# Fitting a nanobody to a charged face of a Bacteroidota ATPase

This site on an ATPase from Bacteroidota posed a problem of mixed chemistry, with acidic and basic side chains lying among exposed isoleucines. A binder had to cover nonpolar surface while accommodating charges that are costly to remove from water.

Target sequence: MKKYILSLLTVVALTLNSTAQSKITETSIEVDGLCGMCKQRIENAAYLPGVKKVNWDKETHQLDLVFRNDKVSKKDIIASINTAGHDVKGAIASDEQYANIHGCCRYRDEGLRANNGLGDALCNKEKK

Starting nanobody (VHH): EVQLVESGGGLVQPGGSLRLSCAASGFPLSREAMYWVRQAPGKGLEWVSEISGALAKTKYPQSVRGRFTISRDNAKNTLYLQMNSLRPEDTAVYYCAKGDPYSDYRNILDNLDVRGQGTLVTVSS

The two are predicted to dock like this:
Amino acid sequence: MKKYILSLLTVVALTLNSTAQSKITETSIEVDGLCGMCKQRIENAAYLPGVKKVNWDKETHQLDLVFRNDKVSKKDIIASINTAGHDVKGAIASDEQYANIHGCCRYRDEGLRANNGLGDALCNKEKK
Amino acid sequence: EVQLVESGGGLVQPGGSLRLSCAASGFPLSREAMYWVRQAPGKGLEWVSEISGALAKTKYPQSVRGRFTISRDNAKNTLYLQMNSLRPEDTAVYYCAKGDPYSDYRNILDNLDVRGQGTLVTVSS
């Protein structure tokens, strides 16, 4: 806020607009996963009260988030994703959390990661 | 305590190669996003490489892509930066850094948790 340069009218208008936008956070975090089942699990875990939009892309591993930062924190969202068994860049799930996900979703397995579409094919065979 | 100690800097001619090391203590490198950043004389910090946690995925800005390679040795808890085809504009103090995944600053450099003391790389004839 530039207190010294703003006129009375411009100060009022500028401060009102800035304050309204500061309660919504739009960000993207990297979350590891392989398949459509992983997409469902990651998005369900991320969709805490106060979160407005989630979209995880299995090709880029980017989870796009829009949330009320006065109702939920990024840390809470990351912790929920880790509890569901998914690694976030810089904040990985425990081995116990990871071990509880479906075998077709074992994104730490290099063989599963290396083959495009293999995770989806395996997960589709296990359940539709 | 969490500590990062860089080494391996020095004077090298243009076109030469150098490998930097960063010894980490107090946390396992395999769980963290790790970075190399640099500061040229009179300039601000510039991000030059990233390695992700468990999957060791790497990223580079265009200025160093194809010339620099980040890697790590989890058994030694040590991060490396292999720098090839060095140019005079690569002259800088190089730092390794640990990311903070919980920070929401728009500038990536403000989202770094811990940084070492740096090691000087000079690329000159």

All structures and binding outcomes were estimated by computation, and none was measured. Numbering runs sequentially along each chain rather than following an antibody scheme, and residues belong to the nanobody unless assigned to the target. Each mutant was made from, and compared with, the best sequence so far, called the working design.

## Arg31→Thr/Tyr102→Phe

Arg31 in CDR1 lay against target Ile92, and Tyr102 in CDR3 against target Lys75 and Ile78. The predicted effect was a looser hold on the target. No reliable binding pose emerged. Either arginine's reach or tyrosine's hydroxyl may have mattered.

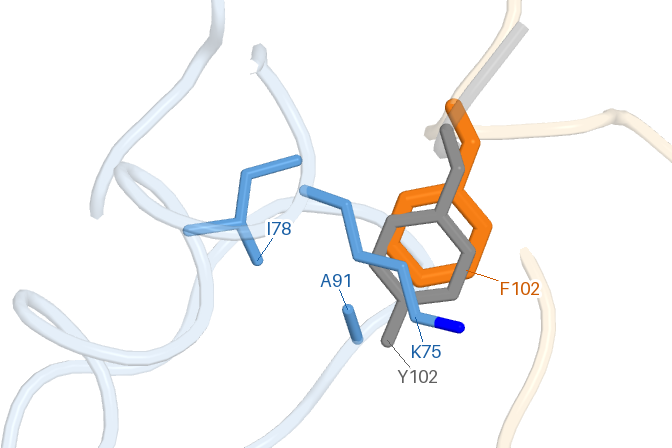
Tyr102→Phe is shown with the old side chain gray, the new one orange, and target Lys75, Ile78 and Ala91 blue. In every panel, a dashed line is a polar contact in that particular model; the description keeps to bonds found in a majority of the models.

## Leu55→Trp

Leu55 in CDR2 nestled against target Asp32, Arg108 and Arg113. This mutant was modelled as a weaker binder than the working design. Its placement was uncertain, perhaps because the indole was too bulky for that space.

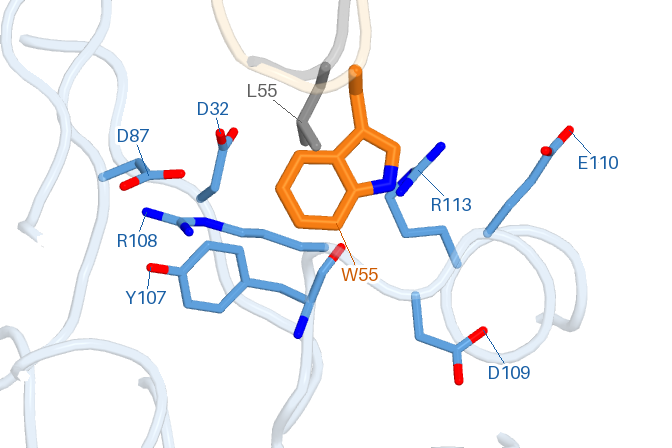
Leu55→Trp is overlaid on the earlier pose near target Asp32, Arg108 and Arg113.

## Lys57→Asp/Tyr102→Pro

Lys57 in CDR2 formed salt bridges with target Glu30 and Asp32 and a hydrogen bond with target His61, while Tyr102 covered target Lys75 and Ile78. The change was predicted to hurt binding, and left no convincing complex. Aspartate probably repelled the target's acids, although proline could also have distorted CDR3.

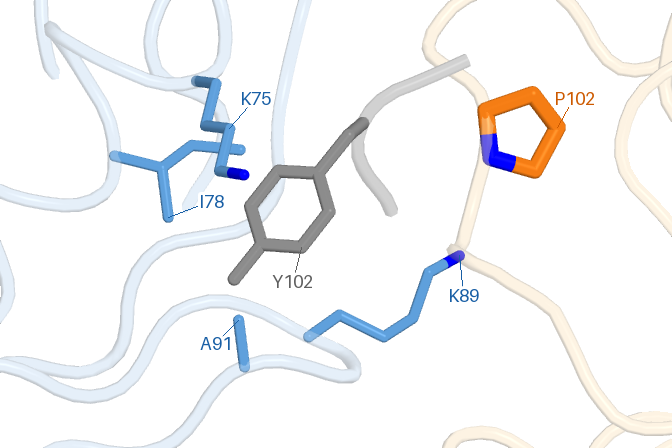
Tyr102→Pro is overlaid on the earlier pose near target Lys75 and Ile78.

## Ser52→Met

Ser52 in CDR2 touched target Lys89. With methionine there, binding was expected to decrease. The mutant could not be placed reliably, which suggested little room for a long side chain.

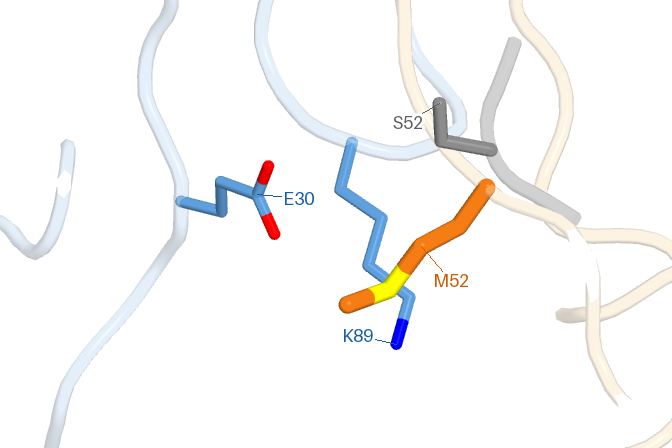
Ser52→Met appears beside target Glu30 and Lys89.

## Pro101→Asn

Pro101 in CDR3 rested on target Gly90 and Ala91, and its backbone hydrogen-bonded to target Lys74. The mutation lowered computed affinity and gave no dependable pose. Proline's ring probably supplied both nonpolar contact and a constrained backbone.

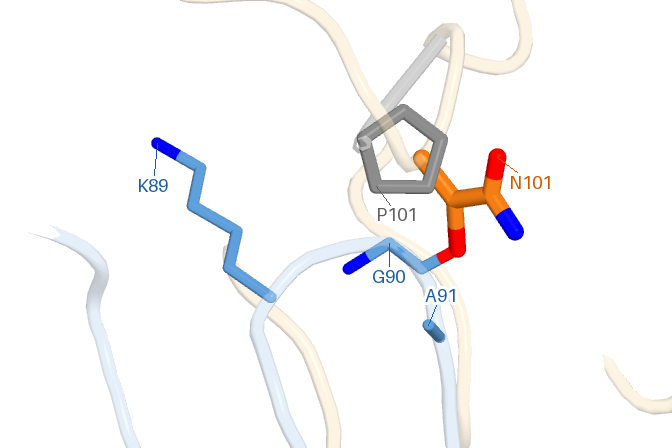
Pro101→Asn appears beside target Lys89, Gly90 and Ala91.

## Ala33→Trp/Lys59→Asp

Ala33 in CDR1 touched target Lys89, and Lys59 in CDR2 sat near that same positive charge while pairing with target Glu30. The predicted verdict was an impaired binder. Its contacts were unresolved, but crowding by tryptophan or repulsion between aspartate and target Glu30 could have outweighed any relief from the neighbouring positive charges.

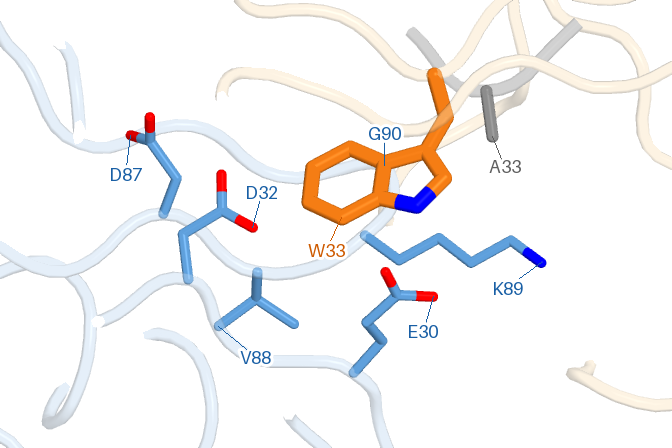
Ala33→Trp appears with target Asp87, Val88 and Lys89.

## Pro101→Gly

This mutation removed the ring lying over target Gly90 and Ala91. The modelled hold loosened, and no clear pose remained. Since glycine and asparagine both fell short, the loss of proline's shape and rigidity seemed a likelier cause than crowding.

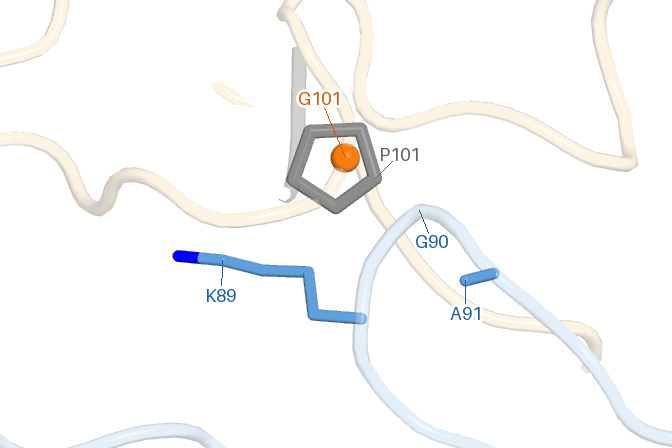
Pro101→Gly is overlaid on the earlier pose near target Gly90 and Ala91.

## Lys57→Gln/Pro101→Glu

Lys57 paired with target Glu30 and Asp32, and Pro101 covered target Gly90 and Ala91. The mutant was a weaker predicted binder, with no trustworthy placement. Neutralizing the lysine and removing the ring were both plausible costs.

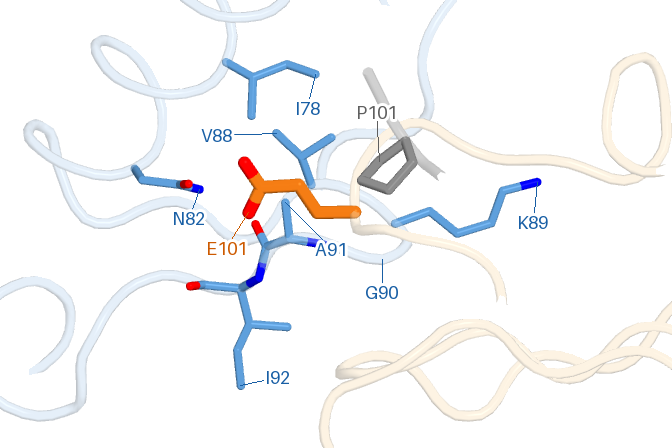
Pro101→Glu is overlaid on the earlier pose near target Ile78, Gly90 and Ala91.

## Ala54→Val/Leu55→Asp

In CDR2, Ala54 grazed target Asp87 and Ile92, while Leu55 met target Asp32, Arg108 and Arg113. The change hurt computed binding, and the new contacts could not be assigned. Together with the tryptophan result, this hinted that position 55 suited a medium nonpolar side chain, though valine may have contributed.

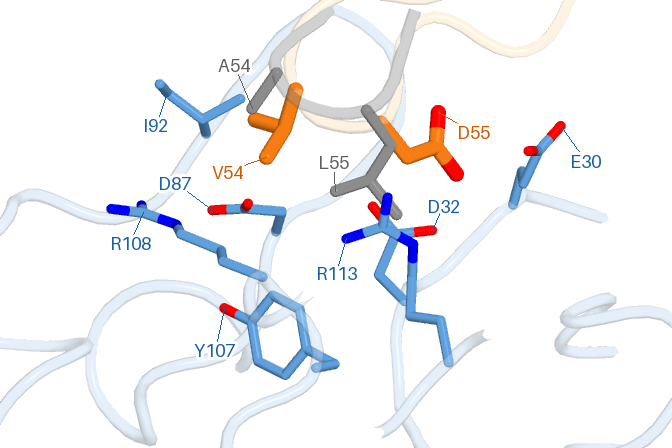
Ala54→Val/Leu55→Asp is overlaid on the earlier pose near target Asp32, Ile92, Arg108 and Arg113.

## Glu32→Asp/Asp104→Leu

Glu32 in CDR1 brushed target Gly90, and Asp104 in CDR3 formed a salt bridge with target Lys74. With both replaced, binding was expected to increase, and this mutant became the working design.

The nanobody's new Asp32 still only brushed target Gly90, whereas Leu104 lay against target Thr25 and Lys74. Arg31 also gained a hydrogen bond to the backbone of target Ile92. Exposed salt bridges compete with water, so covering lysine's hydrocarbon stem may have been worth more than pairing with its charge. Neither mutation was tested alone, however.

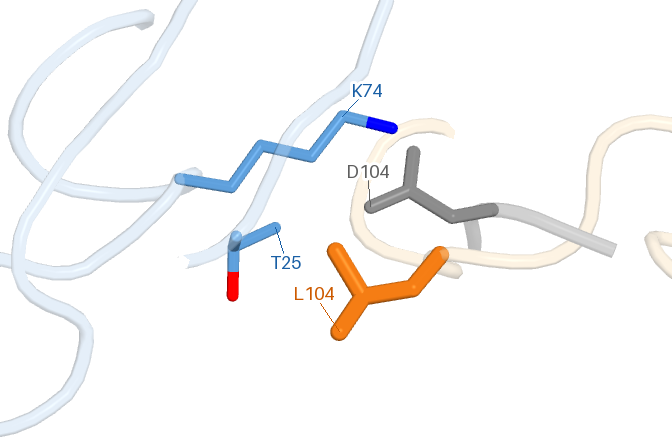
Asp104→Leu appears beside target Thr25 and Lys74, with the old binder overlaid on the new pose.

## Gly53→Tyr/Tyr102→Thr

Gly53 in CDR2 scarcely reached target Ile92, while Tyr102 leaned on target Lys75 and Ile78. The pair lowered predicted affinity sharply and yielded no credible complex. A ring at position 53 may have clashed, and threonine may have been too short to cover the target helix.

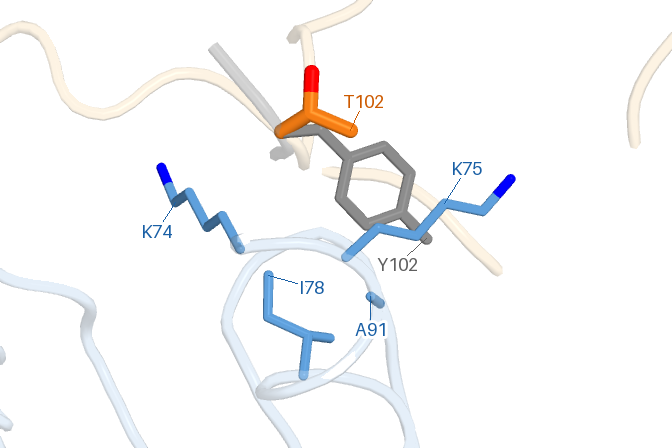
Tyr102→Thr is overlaid on the earlier pose near target Lys75 and Ile78.

## Ser52→Val

Ser52 now made only glancing contact with target Lys89. The computed verdict was a greatly impaired binder, without a settled pose. Valine, like methionine, is larger and less polar than serine, so the position probably needed small size, a hydroxyl, or both.

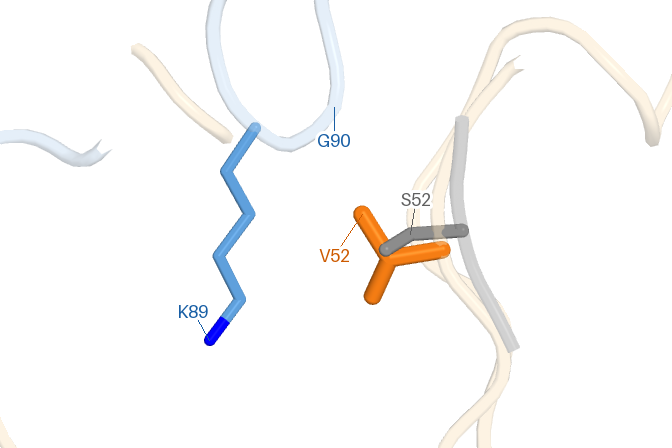
Ser52→Val appears beside target Lys89 and Gly90.

## Tyr105→Asn

Tyr105 in CDR3 had no persistent contact with the target. The predicted hold tightened, and Asn105 joined the working design. Asparagine made no lasting contact either, so the contacts did not explain the gain.

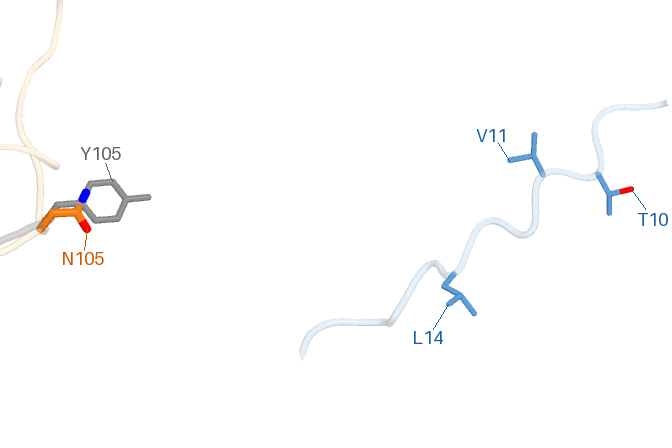
Tyr105→Asn is drawn with target Thr10, Val11 and Leu14.

## Arg31→Tyr/Lys59→Trp

Arg31 lay against target Ile92 and hydrogen-bonded to its backbone, while Lys59 paired with target Glu30. This mutant was modelled as a far weaker binder, and its orientation was unresolved. The aromatic rings probably could not replace the polar interactions of these flexible, basic side chains.

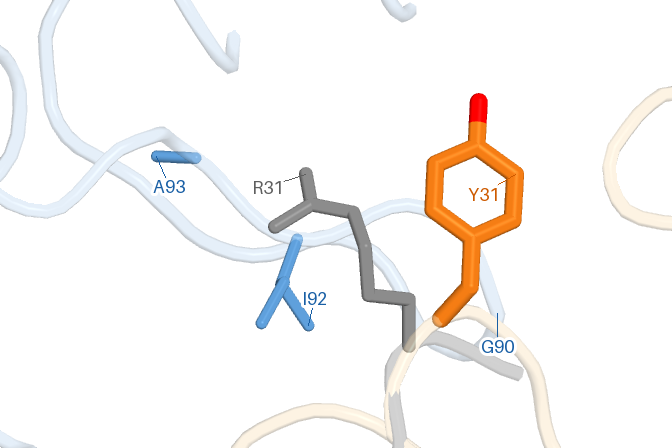
Arg31→Tyr is overlaid on the earlier pose near target Gly90, Ile92 and Ala93.

## Pro101→Val/Leu104→Lys

Pro101 sat on target Gly90 and Ala91, and Leu104 on target Thr25 and Lys74. The change hurt predicted binding severely, leaving no reliable structure of the complex. Losing proline had already been unfavorable alone, and the new lysine may also have repelled target Lys74.

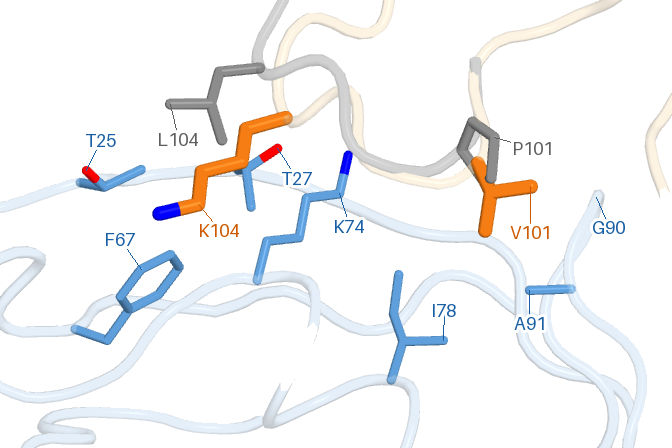
Pro101→Val/Leu104→Lys is overlaid on the earlier pose near target Thr25, Lys74, Gly90 and Ala91.

## Gly99→Leu/Asn111→Ala

Neither Gly99 nor Asn111, both in CDR3, touched the target consistently. With both mutations, binding was expected to increase, and the pair was carried forward. Leu99 now pressed against target Lys89, Ala111 made no steady contact, and Leu104 lost its contact with target Thr25. Added cover for target Lys89 was a plausible cause, though an indirect effect of alanine could not be excluded.

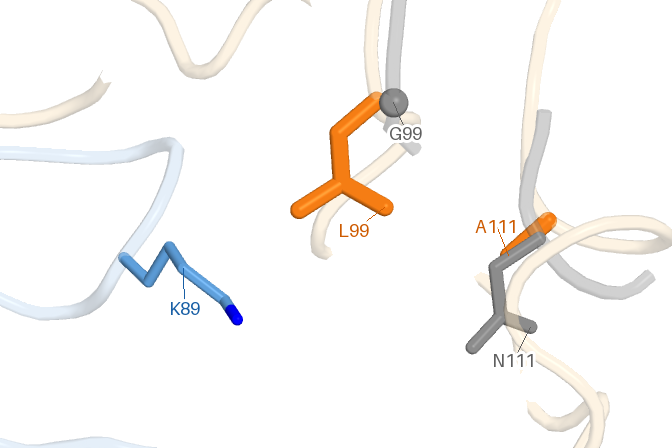
Gly99→Leu/Asn111→Ala is drawn with target Lys89.

## The resulting design and the target's preferences

The best design carried Glu32→Asp/Gly99→Leu/Asp104→Leu/Tyr105→Asn/Asn111→Ala. It was predicted to bind far better than the start, with moderate confidence in the modelled interface.

Final sequence: EVQLVESGGGLVQPGGSLRLSCAASGFPLSRDAMYWVRQAPGKGLEWVSEISGALAKTKYPQSVRGRFTISRDNAKNTLYLQMNSLRPEDTAVYYCAKLDPYSLNRNILDALDVRGQGTLVTVSS

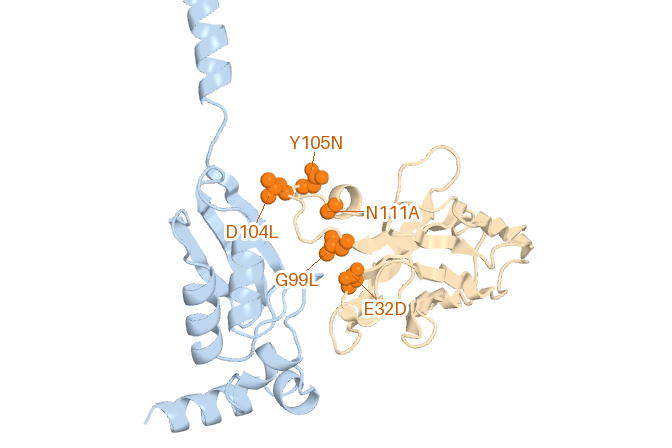
The final complex shows the target in pale blue and the binder in pale orange, with side chains that differ from the start as orange spheres.

The predictions favored surrounding target Lys89 with small Ala33 and Ser52, a salt bridge from Glu50, and nonpolar Leu99. They also favored basic residues opposite the target's acids: Lys57 at target Glu30 and Asp32, Lys59 at target Glu30, and Arg31, which lay on target Ile92 and ultimately paired with target Asp95. Medium-sized Leu55 fitted against target Arg108, Glu110 and Arg113.

In CDR3, the preferred arrangement put rigid Pro101 over target Gly90 and Ala91, and aromatic Tyr102 against target Lys75 and Ile78. Target Lys74 was met by nonpolar Leu104 and by backbone hydrogen bonds from Pro101 and Ser103.

The clearest things to avoid, judging from predictions for single mutations, were enlarging Ser52, putting tryptophan at position 55 and replacing Pro101. Paired mutations argued more tentatively against removing the positive charges at 31, 57 and 59, replacing Tyr102, adding bulk at 33 or 53, or placing lysine at 104.